# Reading a Two-Sided Charged Surface: An Antibody Against an ArsR-Family Regulator

The target is an ArsR-family transcriptional regulator from Streptomyces, and the sequence shown may be only one domain of it. Proteins of this family are typically DNA-binding repressors. The binder is an antibody Fv, a heavy and a light variable domain. All structures and binding outcomes here are computed, not measured, and only experiments could confirm them.

Target sequence: MTKLRERKNNRKAVLRFLYGAVEHNRPEVSGSALRAELGLPDEDLFAACVYLADDGLINVEWTSHRTPAAVSLTHDGIRLMEEREEEGEEGEEREIQE

Starting binder, heavy and light chains: VH: QVQLVQSGAEVKKPGASVKVSCKASGYTSYVYLIHWVRQAPGQGLEYMGWILLNGDITNYAQKFQGRVTMTRDTSISTVYMEVRRLRSDDTAVYYCATFNVRNGVWGQGTLVTVSS VL: DIVMTQSPSSLSASVGDRVTITCRASQNIDDELHWYQHEPGKAPKLLIYAASVLAGGVTSRFSGSGSGTDFTLTISTLQPEDFATYYCLQREDLIGTFGGGTKVDIK

Modelled complex:
């Protein structure tokens, strides 16, 4: 797996985890829950969260150690995930399963 | 809408420092990275780095590591970009920007002239 | 660092011409390539993001294509207001990189 594909997969994993939390009426998750679920090295989690925040898809409160303390989807992030859920029912498999 | 307003033009001597401000106003409740880009006369755009508005986290392009410092003052929604040990080739227009594709904005630019 | 090589550095064309500008990345950046228009004295303006997606309010004369390392910006029918310098920007990693720019002069 290339570094580019790893970074893309990490970003998708963050978004999916947060969207699952929204569906269970938990709009904000702790950074520790996100870290435990994804099992990523801290630098990879940092990079994914910075990327998604810069894209306007998540809100991040940061610890003093460059790790997330609290993370939530923005309105745009929720809308993106709703669109991907509809596409996934029809054909998202082609992007993820390569 | 977000607006980015930068401080005015500056003239500096080699060896000095310059600190350019970038004030965000309007709809600023989102988490932002504020990016800095410069353009020297007759040259292209050059990416410098970013600062996270809601935290004191920065990242600099390798060329500027060690000479550039970005800071913020959240009480006035302002970020600063400082270039130390100025050289004549630091003469440029400096821009702050957000890169969100739906709400991306650029400041008006700040001309910094470095001359002896 | 990801190096963006943009060509040509300048070109002259007549109103109505089809213009193409290319960027090559030193490594695979997937579709994380964006195109900006820059007029002297103004801030840069986003034209195309994610290689091929037209930014809001941008005329459909502009289009983008490519993925991986090779990318193209096309102006289908050059207009007098398209006189400007065009830049590609990669943002696949945390630090962006601009191409060298292409100055488009109208004959």
């Amino acid at each position: 797996m290339t570094k580019l594909r790893e970074r893309k997969n990490n970003r998708k994993a963050v978004l999916r985890f947060l969207y699952g939390a929204v569906e269970h009426n938990r709009p904000e998750v702790s950074g520790s829950a996100l870290r435990a679920e994804l099992g990523l090295p801290d630098e990879d989690l940092f990079a994914a969260c910075v990327y998604l925040a810069d894209d306007g898809l998540i809100n991040v409160e940061w610890t003093s150690h460059r790790t997330p303390a609290a993370v939530s989807l923005t309105h745009d992030g929720i809308r993106l995930m709703e669109e991907r859920e509809e596409e996934g029912e029809e054909g998202e498999e082609r992007e993820i399963q390569e | 809408q977000v607006q980015l307003v930068q401080s005015g033009a500056e003239v500096k001597k080699p060896g000095a420092s310059v600190k350019v401000s970038c004030k965000a106003s309007g709809y600023t409740s989102y988490v932002y990275l504020i990016h800095w880009v410069r353009q020297a006369p007759g040259q292209g755009l050059e990416y410098m780095g970013w600062i996270l508005l809601n935290g004191d986290i920065t990242n600099y392009a390798q060329k500027f590591q060690g000479r550039v410092t970005m800071t913020r003052d959240t009480s006035i929604s302002t970020v600063y970009m400082e270039v130390r040990r100025l050289r004549s080739d630091d003469t440029a227009v400096y821009y702050c920007a957000t890169f969100n594709v739906r709400n991306g904005v650029w400041g008006q630019g700040t001309l910094v002239t470095v001359s002896s | 660092d990801i190096v963006m090589t943009q060509s040509p550095s300048s070109l002259s064309a007549s109103v109505g011409d089809r213009v193409t500008i290319t960027c090559r990345a030193s490594q695979n950046i997937d579709d994380e390539l964006h195109w900006y228009q820059h007029e002297p004295g103004k801030a840069p303006k986003l034209l195309i993001y994610a290689a091929s997606v037209l930014a809001g309010g941008v005329t459909s004369r502009f289009s983008g294509s490519g993925s991986g390392t090779d990318f193209t910006l096309t102006i289908s029918t050059l207009q007098p207001e398209d006189f400007a310098t065009y830049y590609c920007l990669q943002r696949e990693d945390l630090i962006g990189t601009f191409g060298g720019g292409t100055k488009v002069d109208i004959k």

Residues are numbered sequentially along each chain as shown, not by an antibody numbering scheme.

The site on the target has three characters. One helical stretch is basic, with R7, K8 and R11 beside the apolar L4. Another region is acidic, with D54, D55 and, further along, D76. Between and around them lie greasy or aromatic residues: F46, A47, V50, Y51 and W62.

In the starting design, the light chain sets acids against the basic stretch: D30 pairs with K8, and E92 with R7 and R11. Light R91 reaches across to D54. The heavy chain covers the rest. Its L33 and H35 meet D54, W50 lies on F46 and V50, L52 and I57 cover W62, N54 hydrogen-bonds to the backbone of V60, and R102 pairs with D76.

## 1. Heavy L33->E

It is through heavy L33->E that the binder is modified, and its affinity for the target is predicted to fall sharply. L33 sits in CDR-H1, where its apolar side chain rests against the target's D54. With glutamate there, the model no longer places the residue reliably, so no new contact can be read. A likely reason is that the change puts a negative charge next to an aspartate, in a spot previously held by a greasy side chain. The starting design remains the best design so far.

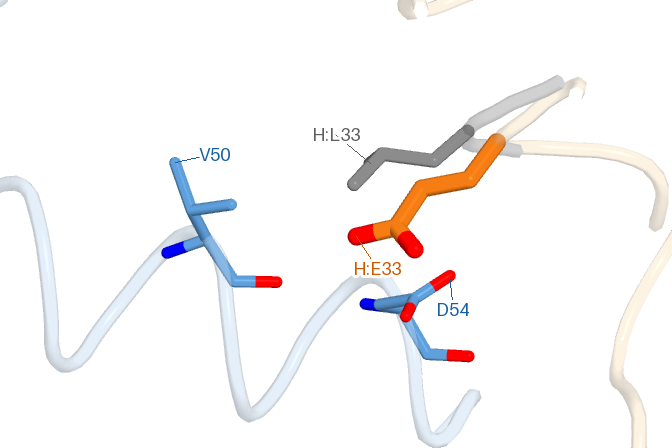
Close-up of heavy L33->E, laid onto the earlier design's pose, with the old side chain gray, the new one orange and the target's V50 and D54 blue. These views use one predicted model apiece and draw its polar contacts as dashes; some don't hold up in repeat predictions, and the text doesn't count them.

## 2. Heavy L33->I + heavy I57->L

Following heavy L33->I + heavy I57->L, the target is predicted to be bound worse than by the best design so far. Both changes swap one branched or unbranched apolar shape for another of similar size. Before them, L33 touches D54, while I57, in CDR-H2, lies against F46, W62 and R66. Afterwards neither new residue has a dependable placement. Polarity is unchanged, so shape may be what matters, but the pair cannot show which change is responsible. The starting design stands.

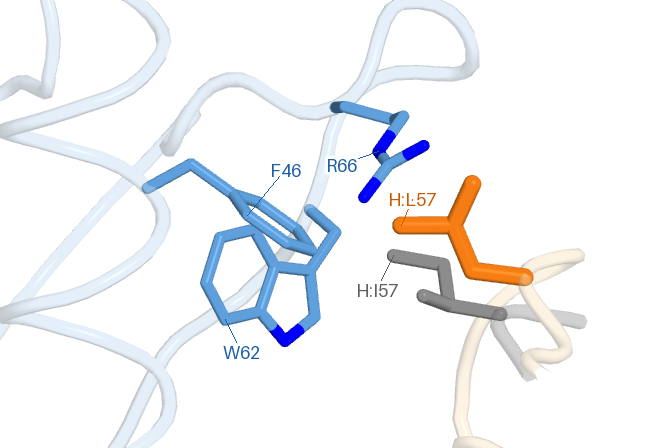
Close-up of heavy I57->L, with the target's F46, W62 and R66.

## 3. Light D30->L

I'd call light D30->L a predicted loser for binding the target. D30 is in CDR-L1, touching L4 and K8 and forming a salt bridge with K8. Leucine still touches both residues, but it carries no charge and the salt bridge disappears. Light R91 picks up a salt bridge with D55 in this model, which does not make up the difference. The probable lesson is that K8 wants an acid opposite it, and that apolar contact alone is a poor substitute. The starting design is kept.

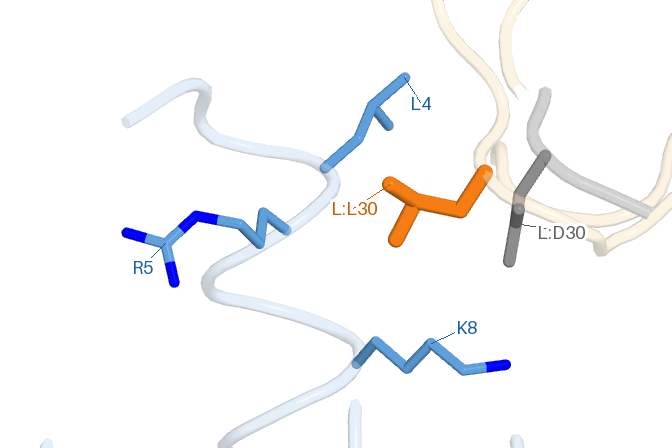
Close-up of light D30->L, with the target's L4, R5 and K8.

## 4. Light I29->L

It is through light I29->L that the binder is modified, and its affinity for the target is predicted to hold steady. I29 is next door to D30 in CDR-L1, but it only grazes L4, and leucine does the same. Elsewhere, the model adds salt bridges from light D31 and E32 to K8 and from light R91 to D55, while E92 loses its backbone hydrogen bond to R11. An exchange of two similar apolar residues at the margin of the interface plausibly has little to offer or to cost. The change is not carried forward.

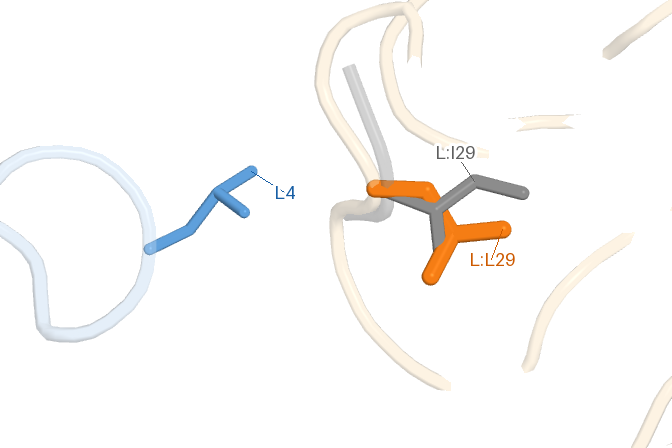
Close-up of light I29->L, with the target's L4.

## 5. Light D30->W + light R91->N

Following light D30->W + light R91->N, the target is predicted to be bound much worse than by the best design so far. Each change removes a charge that has a partner: D30 pairs with K8, and R91, in CDR-L3, pairs with D54. Neither tryptophan nor asparagine can form a salt bridge, and neither is placed with confidence. Losing two charge pairs at once is a reasonable explanation, though the shares of the two changes cannot be separated. The starting design stays in place.

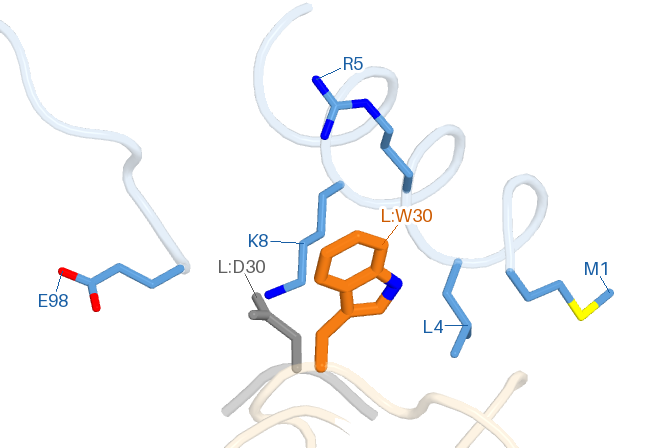
Close-up of light D30->W, with the target's M1, L4, R5, K8 and E98.

## 6. Heavy L52->Q + heavy N54->Y

I'd call heavy L52->Q + heavy N54->Y neutral for binding the target, as far as the prediction goes. Both residues belong to CDR-H2. L52 lies on W62, and N54 hydrogen-bonds to the backbone of V60. Glutamine makes only slight contact with V60 and W62, and tyrosine finds no lasting partner. Meanwhile the neighbouring heavy Y32 settles against D54 and hydrogen-bonds to W62. Those new contacts may offset the lost ones. Neither change is carried forward.

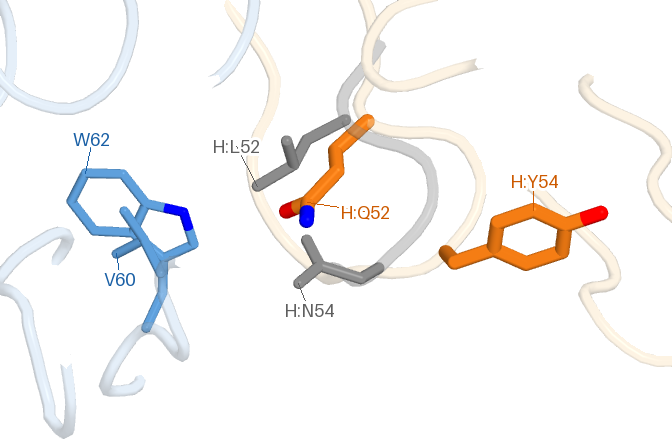
Close-up of heavy L52->Q and heavy N54->Y, with the target's V60 and W62.

## 7. Heavy W50->L + light D30->R

It is through heavy W50->L + light D30->R that the binder is modified, and its affinity for the target is predicted to fall sharply. W50, in CDR-H2, spreads a broad aromatic surface over F46 and V50, and leucine is smaller. At light position 30, the acid that pairs with K8 becomes a base facing a basic stretch. Neither new side chain is placed reliably. Repulsion between like charges is a likely contributor, but the loss of tryptophan could matter too, and the pair does not tell them apart. The starting design remains the reference.

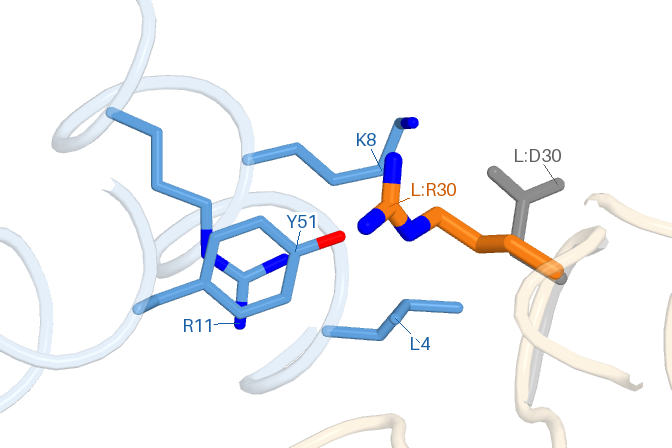
Close-up of light D30->R, laid onto the earlier design's pose, with the target's L4, K8, R11 and Y51.

## 8. Heavy L33->R + light N28->R

Following heavy L33->R + light N28->R, the target is predicted to be bound much worse than by the best design so far. Heavy L33 touches D54, so arginine brings an opposite charge there. Light N28, in CDR-L1, touches L4, close to the target's basic residues. Neither arginine gets a trustworthy placement. An opposite charge near D54 does not rescue the pair, which suggests that the apolar character of position 33 may count for more than charge matching. Light N28->R could also be at fault. Nothing is carried forward.

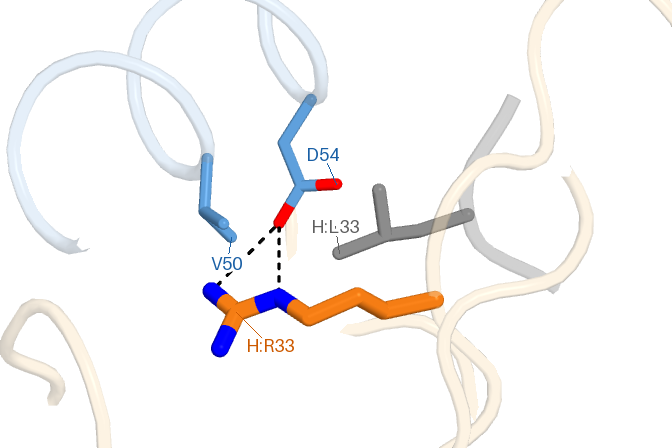
Close-up of heavy L33->R, with the target's V50 and D54.

## 9. Light E32->D + light G96->H

I'd call light E32->D + light G96->H neutral for binding the target, on the computed evidence. E32, in CDR-L1, touches Y51 and hydrogen-bonds to it, and the shorter aspartate keeps both interactions. G96, in CDR-L3, has no lasting contact, and histidine merely brushes D54. Around them, heavy R102 now touches D76 and light L94 touches Y51, while light D30 loses its contact with L4. Keeping the acid at position 32 probably explains why little changes. The starting design is still the best design so far.

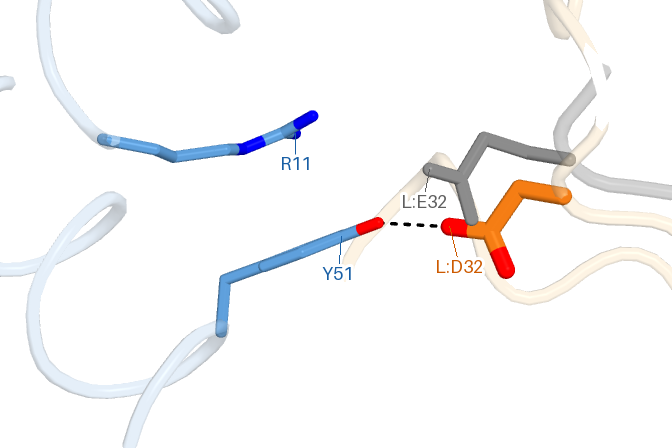
Close-up of light E32->D, with the target's R11 and Y51.

## 10. Heavy Y32->N

It is through heavy Y32->N that the binder is modified, and its affinity for the target is predicted to rise. Y32, in CDR-H1, makes no lasting contact in the starting design. The smaller, polar asparagine touches A53 and hydrogen-bonds to its backbone. The model also shows new salt bridges from light D31 and E32 to K8, and from E32 to R11, although these lie away from the changed residue. The direct gain is probably the new polar contact at A53. N32 is carried forward.

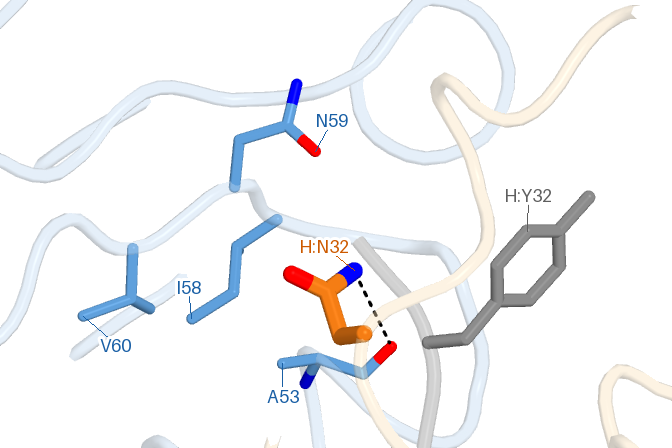
Close-up of heavy Y32->N, with the target's A53, I58, N59 and V60.

## 11. Heavy V101->P + light R91->K

Following heavy V101->P + light R91->K, the target is predicted to be bound better than by the best design so far. V101, in CDR-H3, only grazes D55, whereas proline rests firmly against it. In CDR-L3, lysine keeps the positive charge of arginine and the salt bridge with D54. The fuller contact at D55 may help, but the two changes arrive together and the gain cannot be assigned to either. P101 and K91 both join N32 in the best design so far.

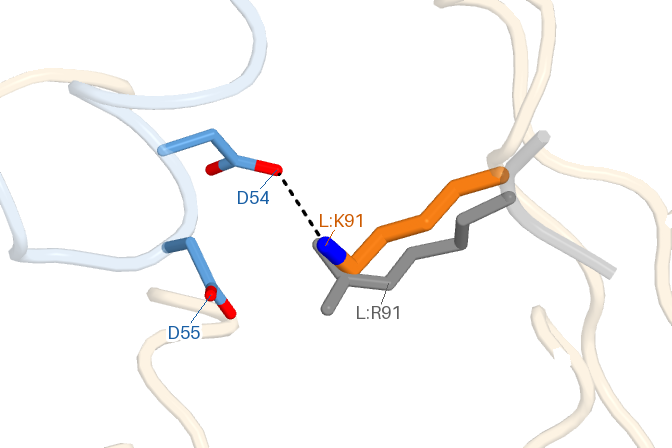
Close-up of light R91->K, with the target's D54 and D55.

## 12. Heavy N54->I

I'd call heavy N54->I a predicted loser for binding the target. In the best design so far, N54 makes only light contact with V60 and W62, and its earlier hydrogen bond to the V60 backbone is absent from the model. Isoleucine grazes W62 alone. So small a shift in contacts does not fully explain the result. One possibility is that this spot prefers a side chain with some polar character, which isoleucine lacks and the tyrosine tried earlier has. Asparagine stays.

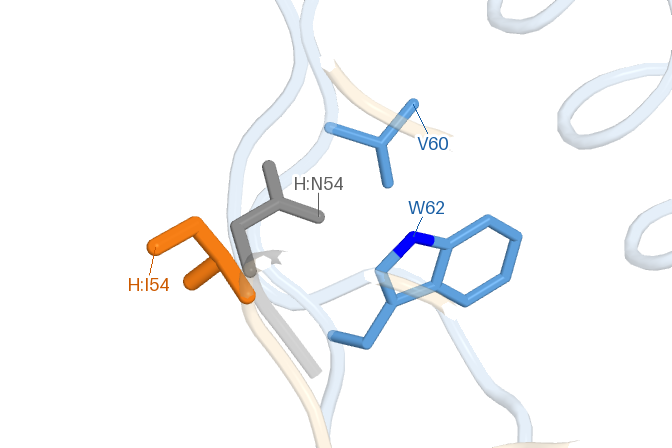
Close-up of heavy N54->I, with the target's V60 and W62.

## 13. Heavy G55->A

It is through heavy G55->A that the binder is modified, and its affinity for the target is predicted to rise. G55 is in CDR-H2 and, having no side chain, makes no lasting contact. Alanine adds a single methyl group, which rests on W62. The salt bridge between light D31 and K8 drops out of the model, yet the prediction still improves. A little extra apolar contact with an aromatic residue is the likely benefit. A55 is carried forward with N32, P101 and K91.

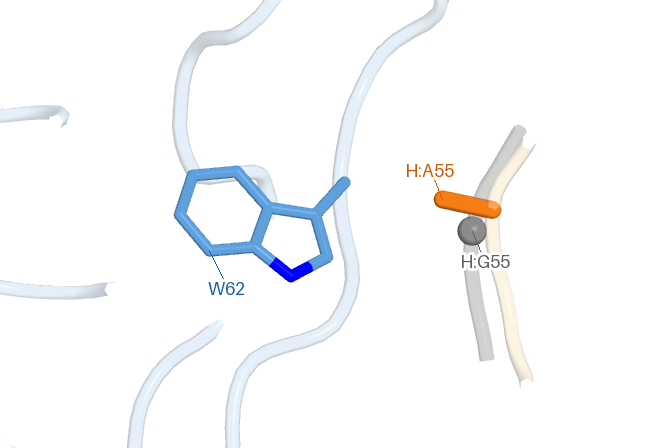
Close-up of heavy G55->A, with the target's W62.

## 14. Heavy V31->I + light E32->N

Following heavy V31->I + light E32->N, the target is predicted to be bound about as well as by the best design so far. Heavy V31, in CDR-H1, has no lasting contact, and neither does the isoleucine. Light E32 forms a salt bridge with R11 and also touches and hydrogen-bonds to Y51. Asparagine, being neutral, gives up the salt bridge but keeps both interactions with Y51. That retained contact may be enough to hold binding level. Neither change is kept.

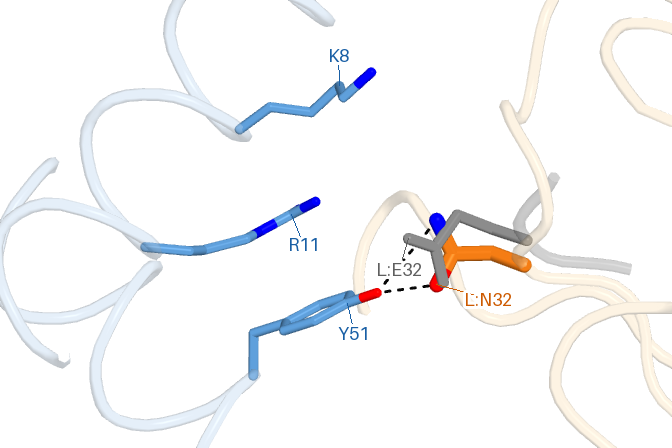
Close-up of light E32->N, with the target's K8, R11 and Y51.

## 15. Light E32->N

I'd call light E32->N neutral for binding the target, again by prediction. Tested without the heavy-chain change, it shows the same pattern: the salt bridge with R11 goes, while the contact and hydrogen bond with Y51 remain. R11 still has an acidic partner in light E92, which may be why the loss costs so little. Glutamate stays.

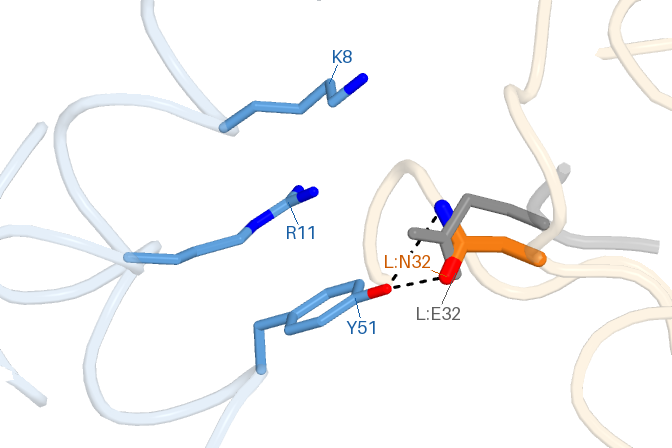
Close-up of light E32->N on its own, with the target's K8, R11 and Y51.

## The final design

The overall best combines heavy Y32->N, G55->A and V101->P with light R91->K, and it is predicted to bind much better than the starting design.

Final binder, heavy and light chains: VH: QVQLVQSGAEVKKPGASVKVSCKASGYTSYVNLIHWVRQAPGQGLEYMGWILLNADITNYAQKFQGRVTMTRDTSISTVYMEVRRLRSDDTAVYYCATFNPRNGVWGQGTLVTVSS VL: DIVMTQSPSSLSASVGDRVTITCRASQNIDDELHWYQHEPGKAPKLLIYAASVLAGGVTSRFSGSGSGTDFTLTISTLQPEDFATYYCLQKEDLIGTFGGGTKVDIK

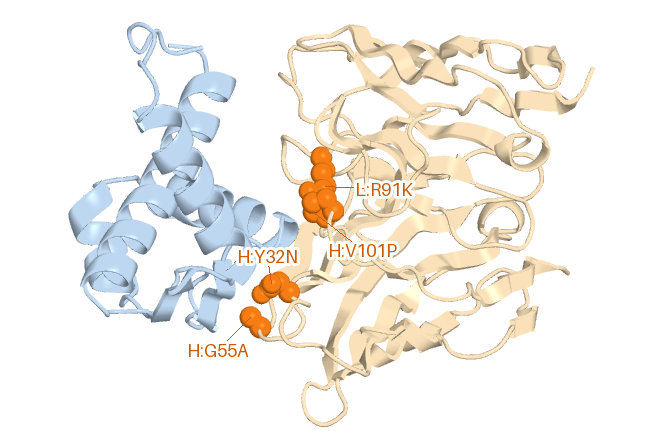
The whole final complex, with the target pale blue, the binder pale orange, and the side chains that differ from the start shown as orange spheres.

## What this target wants from a binder

The predictions favor matching each part of the site with its own chemistry. Against the basic stretch, light position 30 should be an acid: leucine alone is predicted to weaken binding, and tryptophan and arginine each appear in pairs that do much worse. Light E92, never varied here, pairs with R7 and R11 throughout the final interface. Light position 32 is more forgiving, since asparagine holds steady and aspartate does so alongside another change; contact with Y51 seems to be the part worth keeping.

Against the acidic region, a positive charge at light position 91 suits D54. Lysine serves there in an improved pair, while asparagine appears in a poor one. Heavy R102 pairs with D76, and asparagine at heavy position 32 adds a hydrogen bond to the A53 backbone. Proline at heavy position 101 is promising beside D55, though its share of the gain is unproven.

Acidic neighbours do not make every position a place for charge. Heavy position 33 favors leucine: glutamate is clearly poor, and isoleucine and arginine both appear in losing pairs. Around W62, small or apolar contacts look useful, as with alanine at heavy position 55 and isoleucine at 57. Heavy position 54 is better left polar than made isoleucine. Heavy W50 is best kept as well, although its only replacement was tested together with a damaging kind of change at light position 30.